The starting design is a 63-residue minibinder, modelled with three helices and nearby loops resting against its target, a DUF1877 domain-containing protein from Actinomycetes.

Target sequence: MLMGMIWVGYRRDDLTARQILEDPEQLDELLDSDDDENSVDIDKAWHALHWLLNDNGHPTDDSLSETIFGGESIGEDLGYGPGRLLPADRVRAVARALGQIELNSLRTRMDARAMESAEIYPMIWDEDDVFDSYLAPAYDRLRRFYTAAAAANQAVIQTIC

Starting binder: NLFEFSLPKRLSIFEEMEEKFGEDIVFEYLKSQGLNSGDFLFFFPDERVLEVYKETEEYKKSQ

From binder helix 1, Leu7 nestles among the target's Met5, Trp46, His47 and Tyr121. Helix 2 and the beginning of helix 3 meet a target loop running from Asp77 to Pro82. Further along helix 3, binder Phe42 lies against a largely aromatic patch.

All structures and binding effects described here are computed, not measured. Each variant mutates the binder and is compared with the baseline, the best design so far.

What does L7Y/E15F/S37G do to the starting design?

Result: Predicted affinity decreases sharply. In the baseline, binder Leu7 fits against target Trp46 and its neighbours, Glu15 grazes target Met1, and Ser37 hydrogen-bonds to target Asp77 and the backbone of Gly79 and Gly81. Tyrosine needs more room than leucine, and glycine lacks serine's hydroxyl. Either could matter, but the variant cannot be placed reliably on the target.

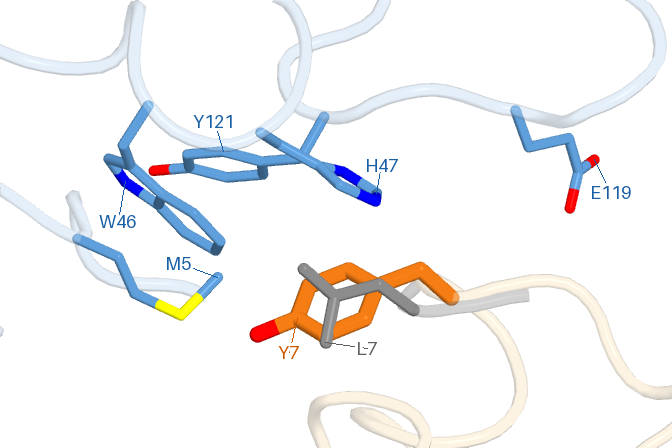
L7Y laid onto the baseline pose, with the old side chain gray, the new one orange, and target Met5, Trp46, His47, Glu119 and Tyr121 blue. In every panel, a dashed line is a polar contact in that particular model; the discussion ignores those that don't recur across predictions.

How does S6Y/E15F/S37F fare?

Result: It ranks far lower, with no dependable binding pose. Both original serines make hydrogen bonds, binder Ser6 to target Glu119 and Ser37 to the target's Asp77 loop. Large rings probably suit these close polar contacts poorly, although the mutations cannot be judged separately here.

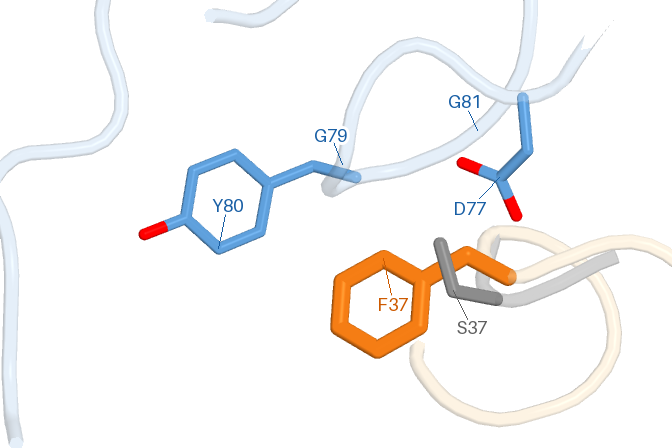
S37F laid onto the baseline pose, beside target Asp77, Gly79, Tyr80 and Gly81.

What happens with F27S in helix 2?

Result: Predicted affinity decreases. The ring of binder Phe27 covers target Asp77 and Gly79, whereas serine makes no lasting contact. Glycine leaves its backbone accessible to a flat ring, and serine is probably too short to reach it.

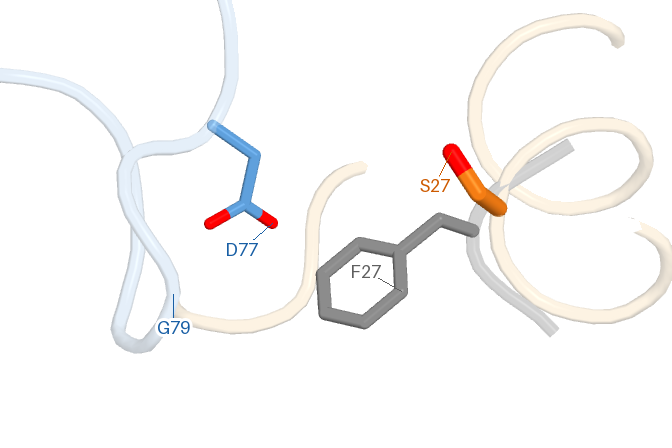
F27S with target Asp77 and Gly79.

Where does P8L/F27W/K31E rank?

Result: It ranks higher and becomes the baseline. In helix 1, Leu8 keeps proline's contact with target Glu119 and adds Met123. Trp27 lays a larger ring over target Asp77 and Gly79, while Glu31 gives up the salt bridge that Lys31 made with target Glu76. Elsewhere, binder Phe43 gains contact with target Arg84. Extra packing may outweigh the lost charge pair, but no single mutation can take the credit.

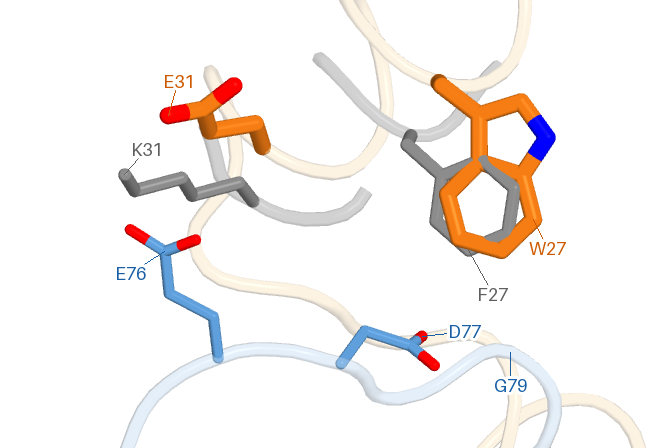
F27W and K31E with target Glu76, Asp77 and Gly79.

What is the effect of G38F in helix 3?

Result: There is a large decrease in predicted affinity. Binder Gly38 sits just within reach of target Asp77, Tyr80 and Gly81, and with phenylalanine there, no convincing complex emerges. Having no side chain may be what lets this part of the helix approach the loop.

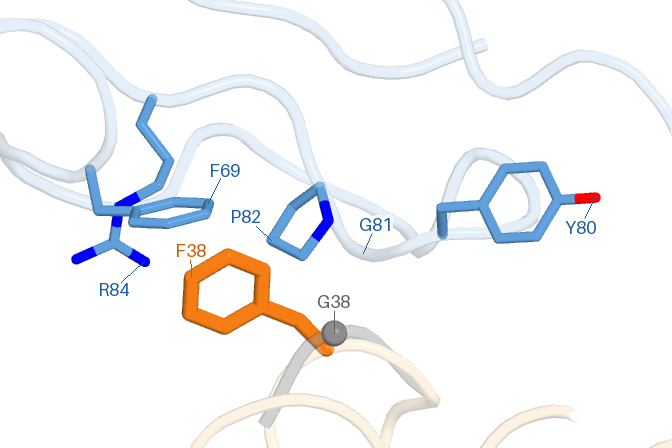
G38F with target Phe69, Tyr80, Gly81, Pro82 and Arg84.

How does N1D/F42I/F43D compare?

Result: The variant ranks far lower, and its placement is uncertain. Binder Asn1 only brushes target His58, but Phe42 lies against target Trp46, Phe69, Tyr80 and Ile160, and Phe43 against target Phe69 and Arg84. Trading these rings for a smaller branched side chain and an acid plausibly strips away much of the hydrophobic contact.

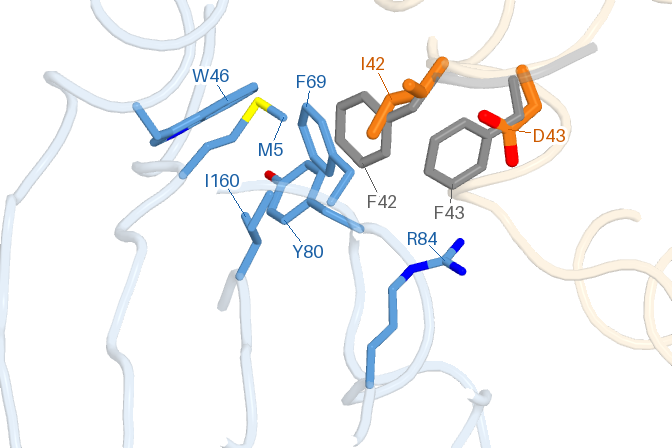
F42I and F43D with target Trp46, Phe69, Tyr80, Arg84 and Ile160.

What does L7I change?

Result: Predicted affinity is essentially unchanged, and the baseline keeps Leu7. Isoleucine holds on to target Trp46 and His47 but loses Met5 and Tyr121. Binder Leu8 picks up target Tyr121 instead, which may compensate for the different branching.

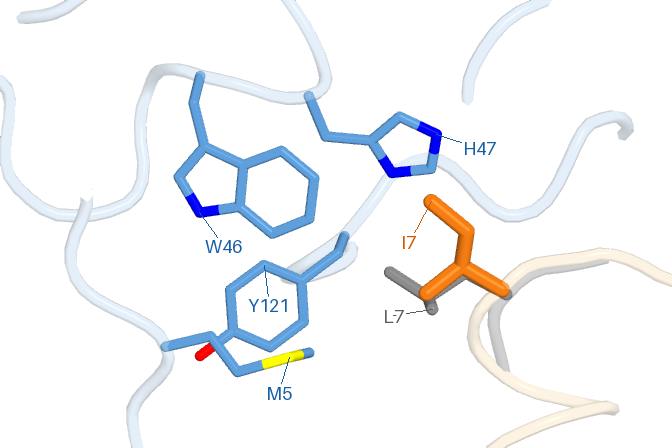
L7I with target Met5, Trp46, His47 and Tyr121.

How does the design respond to F43M?

Result: It ranks lower. Binder Phe43 rests against target Phe69 and Arg84, while methionine finds no stable partner. A flat ring can pack with both another ring and arginine's planar end, so shape seems to matter here as well as hydrophobicity.

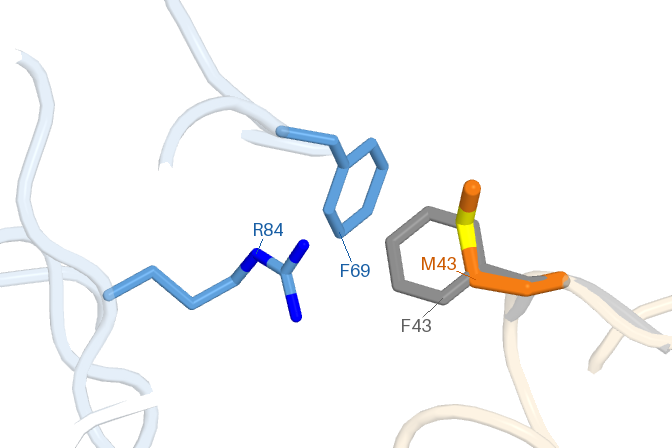
F43M with target Phe69 and Arg84.

What comes of L11I in helix 1?

Result: The ranking holds about level, so Leu11 stays. In the current baseline it touches target Met3. Isoleucine contacts target Leu2 and Met5 instead, and binder Leu7 loses its own contact with Met5. This looks like an even exchange among the greasy side chains at the target's N-terminus.

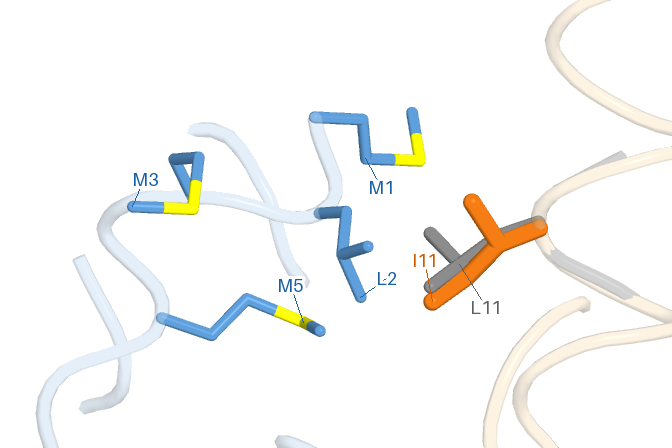
L11I with target Met1, Leu2, Met3 and Met5.

What about L8K?

Result: Predicted affinity stays about the same, and the mutation is not kept. Lysine still lies along target Glu119 and adds a salt bridge to it, but loses leucine's contact with target Met123. Charged groups pay a price for shedding water, so the new pair may do no more than replace the lost packing.

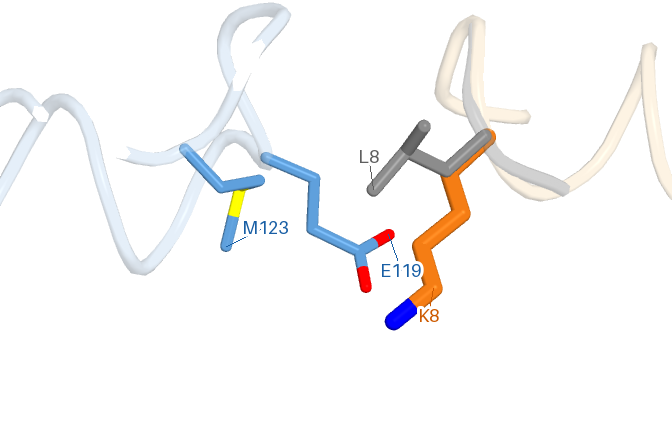
L8K with target Glu119 and Met123.

Where does S37R leave the design?

Result: It ranks far below the baseline, without a trustworthy pose. Binder Ser37 hydrogen-bonds to target Asp77 through both backbone and side chain, and also to the backbone of target Gly79 and Gly81. Arginine could in principle pair with aspartate, but it is probably much too long for a niche that fits a hydroxyl.

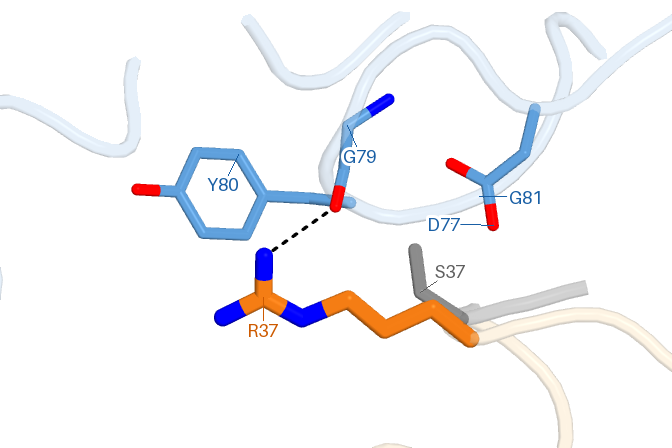
S37R with target Asp77, Gly79, Tyr80 and Gly81.

What follows from L7F/S37L/L41F?

Result: Predicted affinity decreases steeply. Rings replace binder Leu7, beside target Trp46 and His47, and Leu41, which only skims target Tyr80 in this baseline. Leucine at position 37 cannot make serine's side-chain hydrogen bonds. That loss would fit the S37R result, but the modelled complex is too uncertain to show which mutation matters.

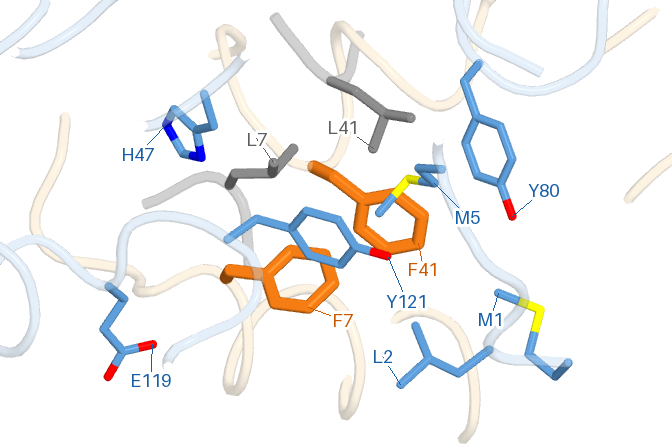
L7F and L41F with target residues including Met5, His47, Tyr80 and Tyr121.

What does S6Y do on its own?

Result: This variant ranks far lower. In the loop before helix 1, binder Ser6 hydrogen-bonds to target Glu119. Tyrosine still touches Glu119 and adds target Ala118, but the hydrogen bond is gone, probably because its hydroxyl sits much further from the backbone. The added packing appears to be a poor substitute.

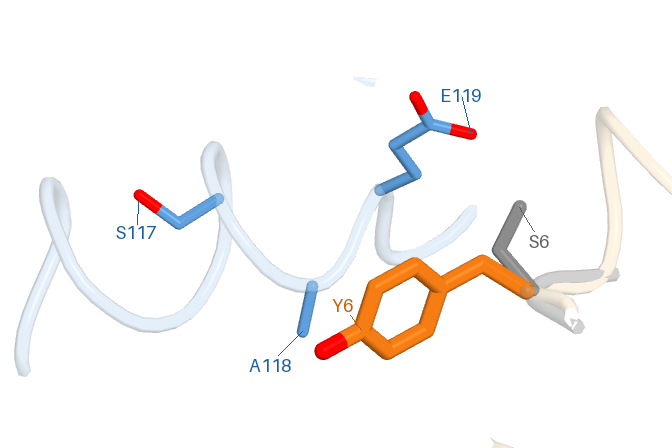
S6Y with target Ser117, Ala118 and Glu119.

How does L8Y fare?

Result: Predicted affinity increases, and Tyr8 joins the baseline. It retains leucine's contacts with target Glu119 and Met123 and extends to Tyr121 and Pro122. Aromatic rings pack well against proline and other aromatics, so broader coverage of this target loop is a likely explanation.

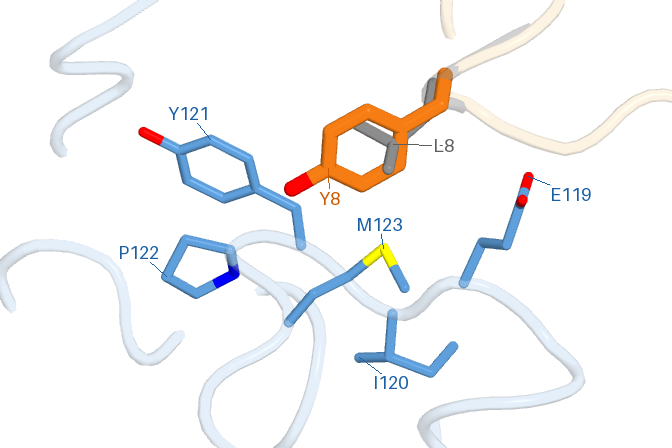
L8Y with target Glu119, Ile120, Tyr121, Pro122 and Met123.

What is the outcome of W27F/N36D/F43R?

Result: The combination ranks lower. Phe27 touches target Asp77 and Gly79, as tryptophan does. In the binder loop, Asp36 keeps asparagine's contacts with target Asp77 and Pro82 and gains a salt bridge to target Arg84, but puts its negative charge near that of Asp77. Arg43 loses the ring's packing against target Phe69 and Arg84 and brings a positive charge close to the latter. Repulsion and lost packing may together outweigh the new bridge.

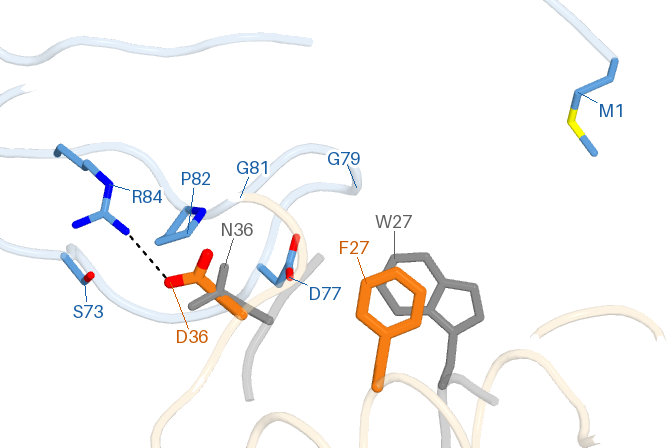
N36D and W27F with target Asp77, Gly79, Pro82 and Arg84.

How does N1Q/E15I/F43Y compare?

Result: Predicted affinity decreases greatly, and the binder has no well-defined pose. In the baseline, Asn1 has no consistent target partner and Glu15 only grazes target Leu2. Tyrosine's added hydroxyl might disturb the fit of position 43 against target Phe69 and Arg84, but the contacts do not clearly explain so large a drop.

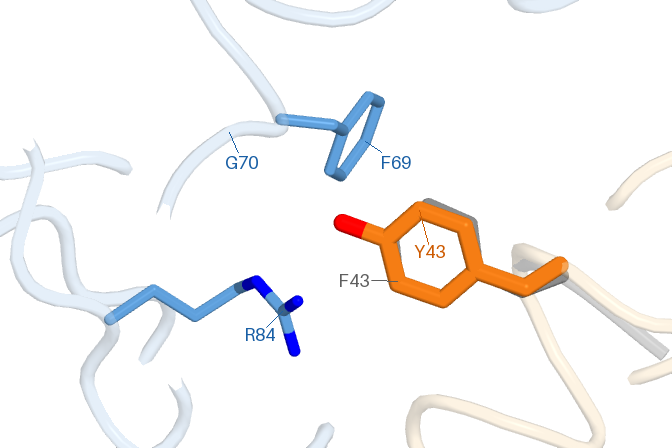
F43Y with target Phe69, Gly70 and Arg84.

What happens with S37A/L41F/F42K?

Result: It ranks far lower and yields no reliable complex. Alanine removes the binder hydroxyl that engages the target's Asp77 loop, phenylalanine adds bulk where Leu41 meets target Tyr80, and lysine puts a charge where Phe42 faces the target's aromatic patch. Each could contribute, and their effects cannot be separated.

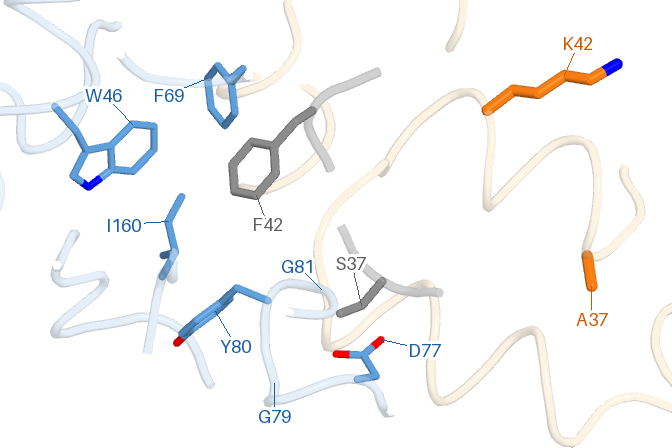
S37A and F42K laid onto the baseline pose, with target Trp46, Phe69, Asp77, Tyr80 and Ile160.

The best design overall is the L8Y variant, which differs from the start by P8Y/F27W/K31E. It ranks far higher than the starting design, and its interface is predicted with confidence.

Final binder: NLFEFSLYKRLSIFEEMEEKFGEDIVWEYLESQGLNSGDFLFFFPDERVLEVYKETEEYKKSQ

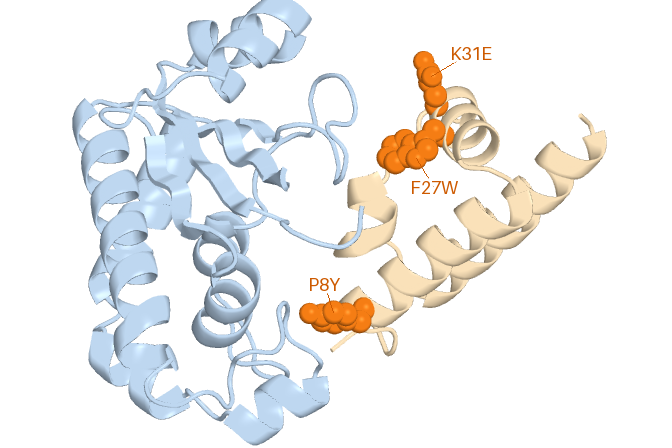
The whole final complex, with the target pale blue, the binder pale orange and the side chains of P8Y/F27W/K31E as orange spheres.

For this target, the predictions favor small residues where the binder meets loops at close range. That means Ser6 hydrogen-bonding to target Glu119, Ser37 engaging target Asp77, Gly79 and Gly81, and Gly38 leaving room beside that same loop. A bulky replacement at any one of these binder positions sharply decreases predicted affinity.

Around them, the predictions favor aromatic rings: Tyr8 across the target loop from Glu119 to Met123, tryptophan or phenylalanine at position 27 over target Asp77 and Gly79, and Phe43 against target Phe69 and Arg84. Binder Phe42 also appears central, covering target Trp46, Phe69, Tyr80 and Ile160, though it is only ever mutated alongside other residues. Binder positions 7 and 11 accept leucine or isoleucine about equally.

The changes to avoid are crowding the small residues, replacing the rings at 27 and 43 with short or flexible side chains and, probably, placing like charges next to target Asp77 or Arg84. No variant that adds a salt bridge ranks higher, so the predictions point toward preserving the serine hydrogen bonds and extending the packing around them.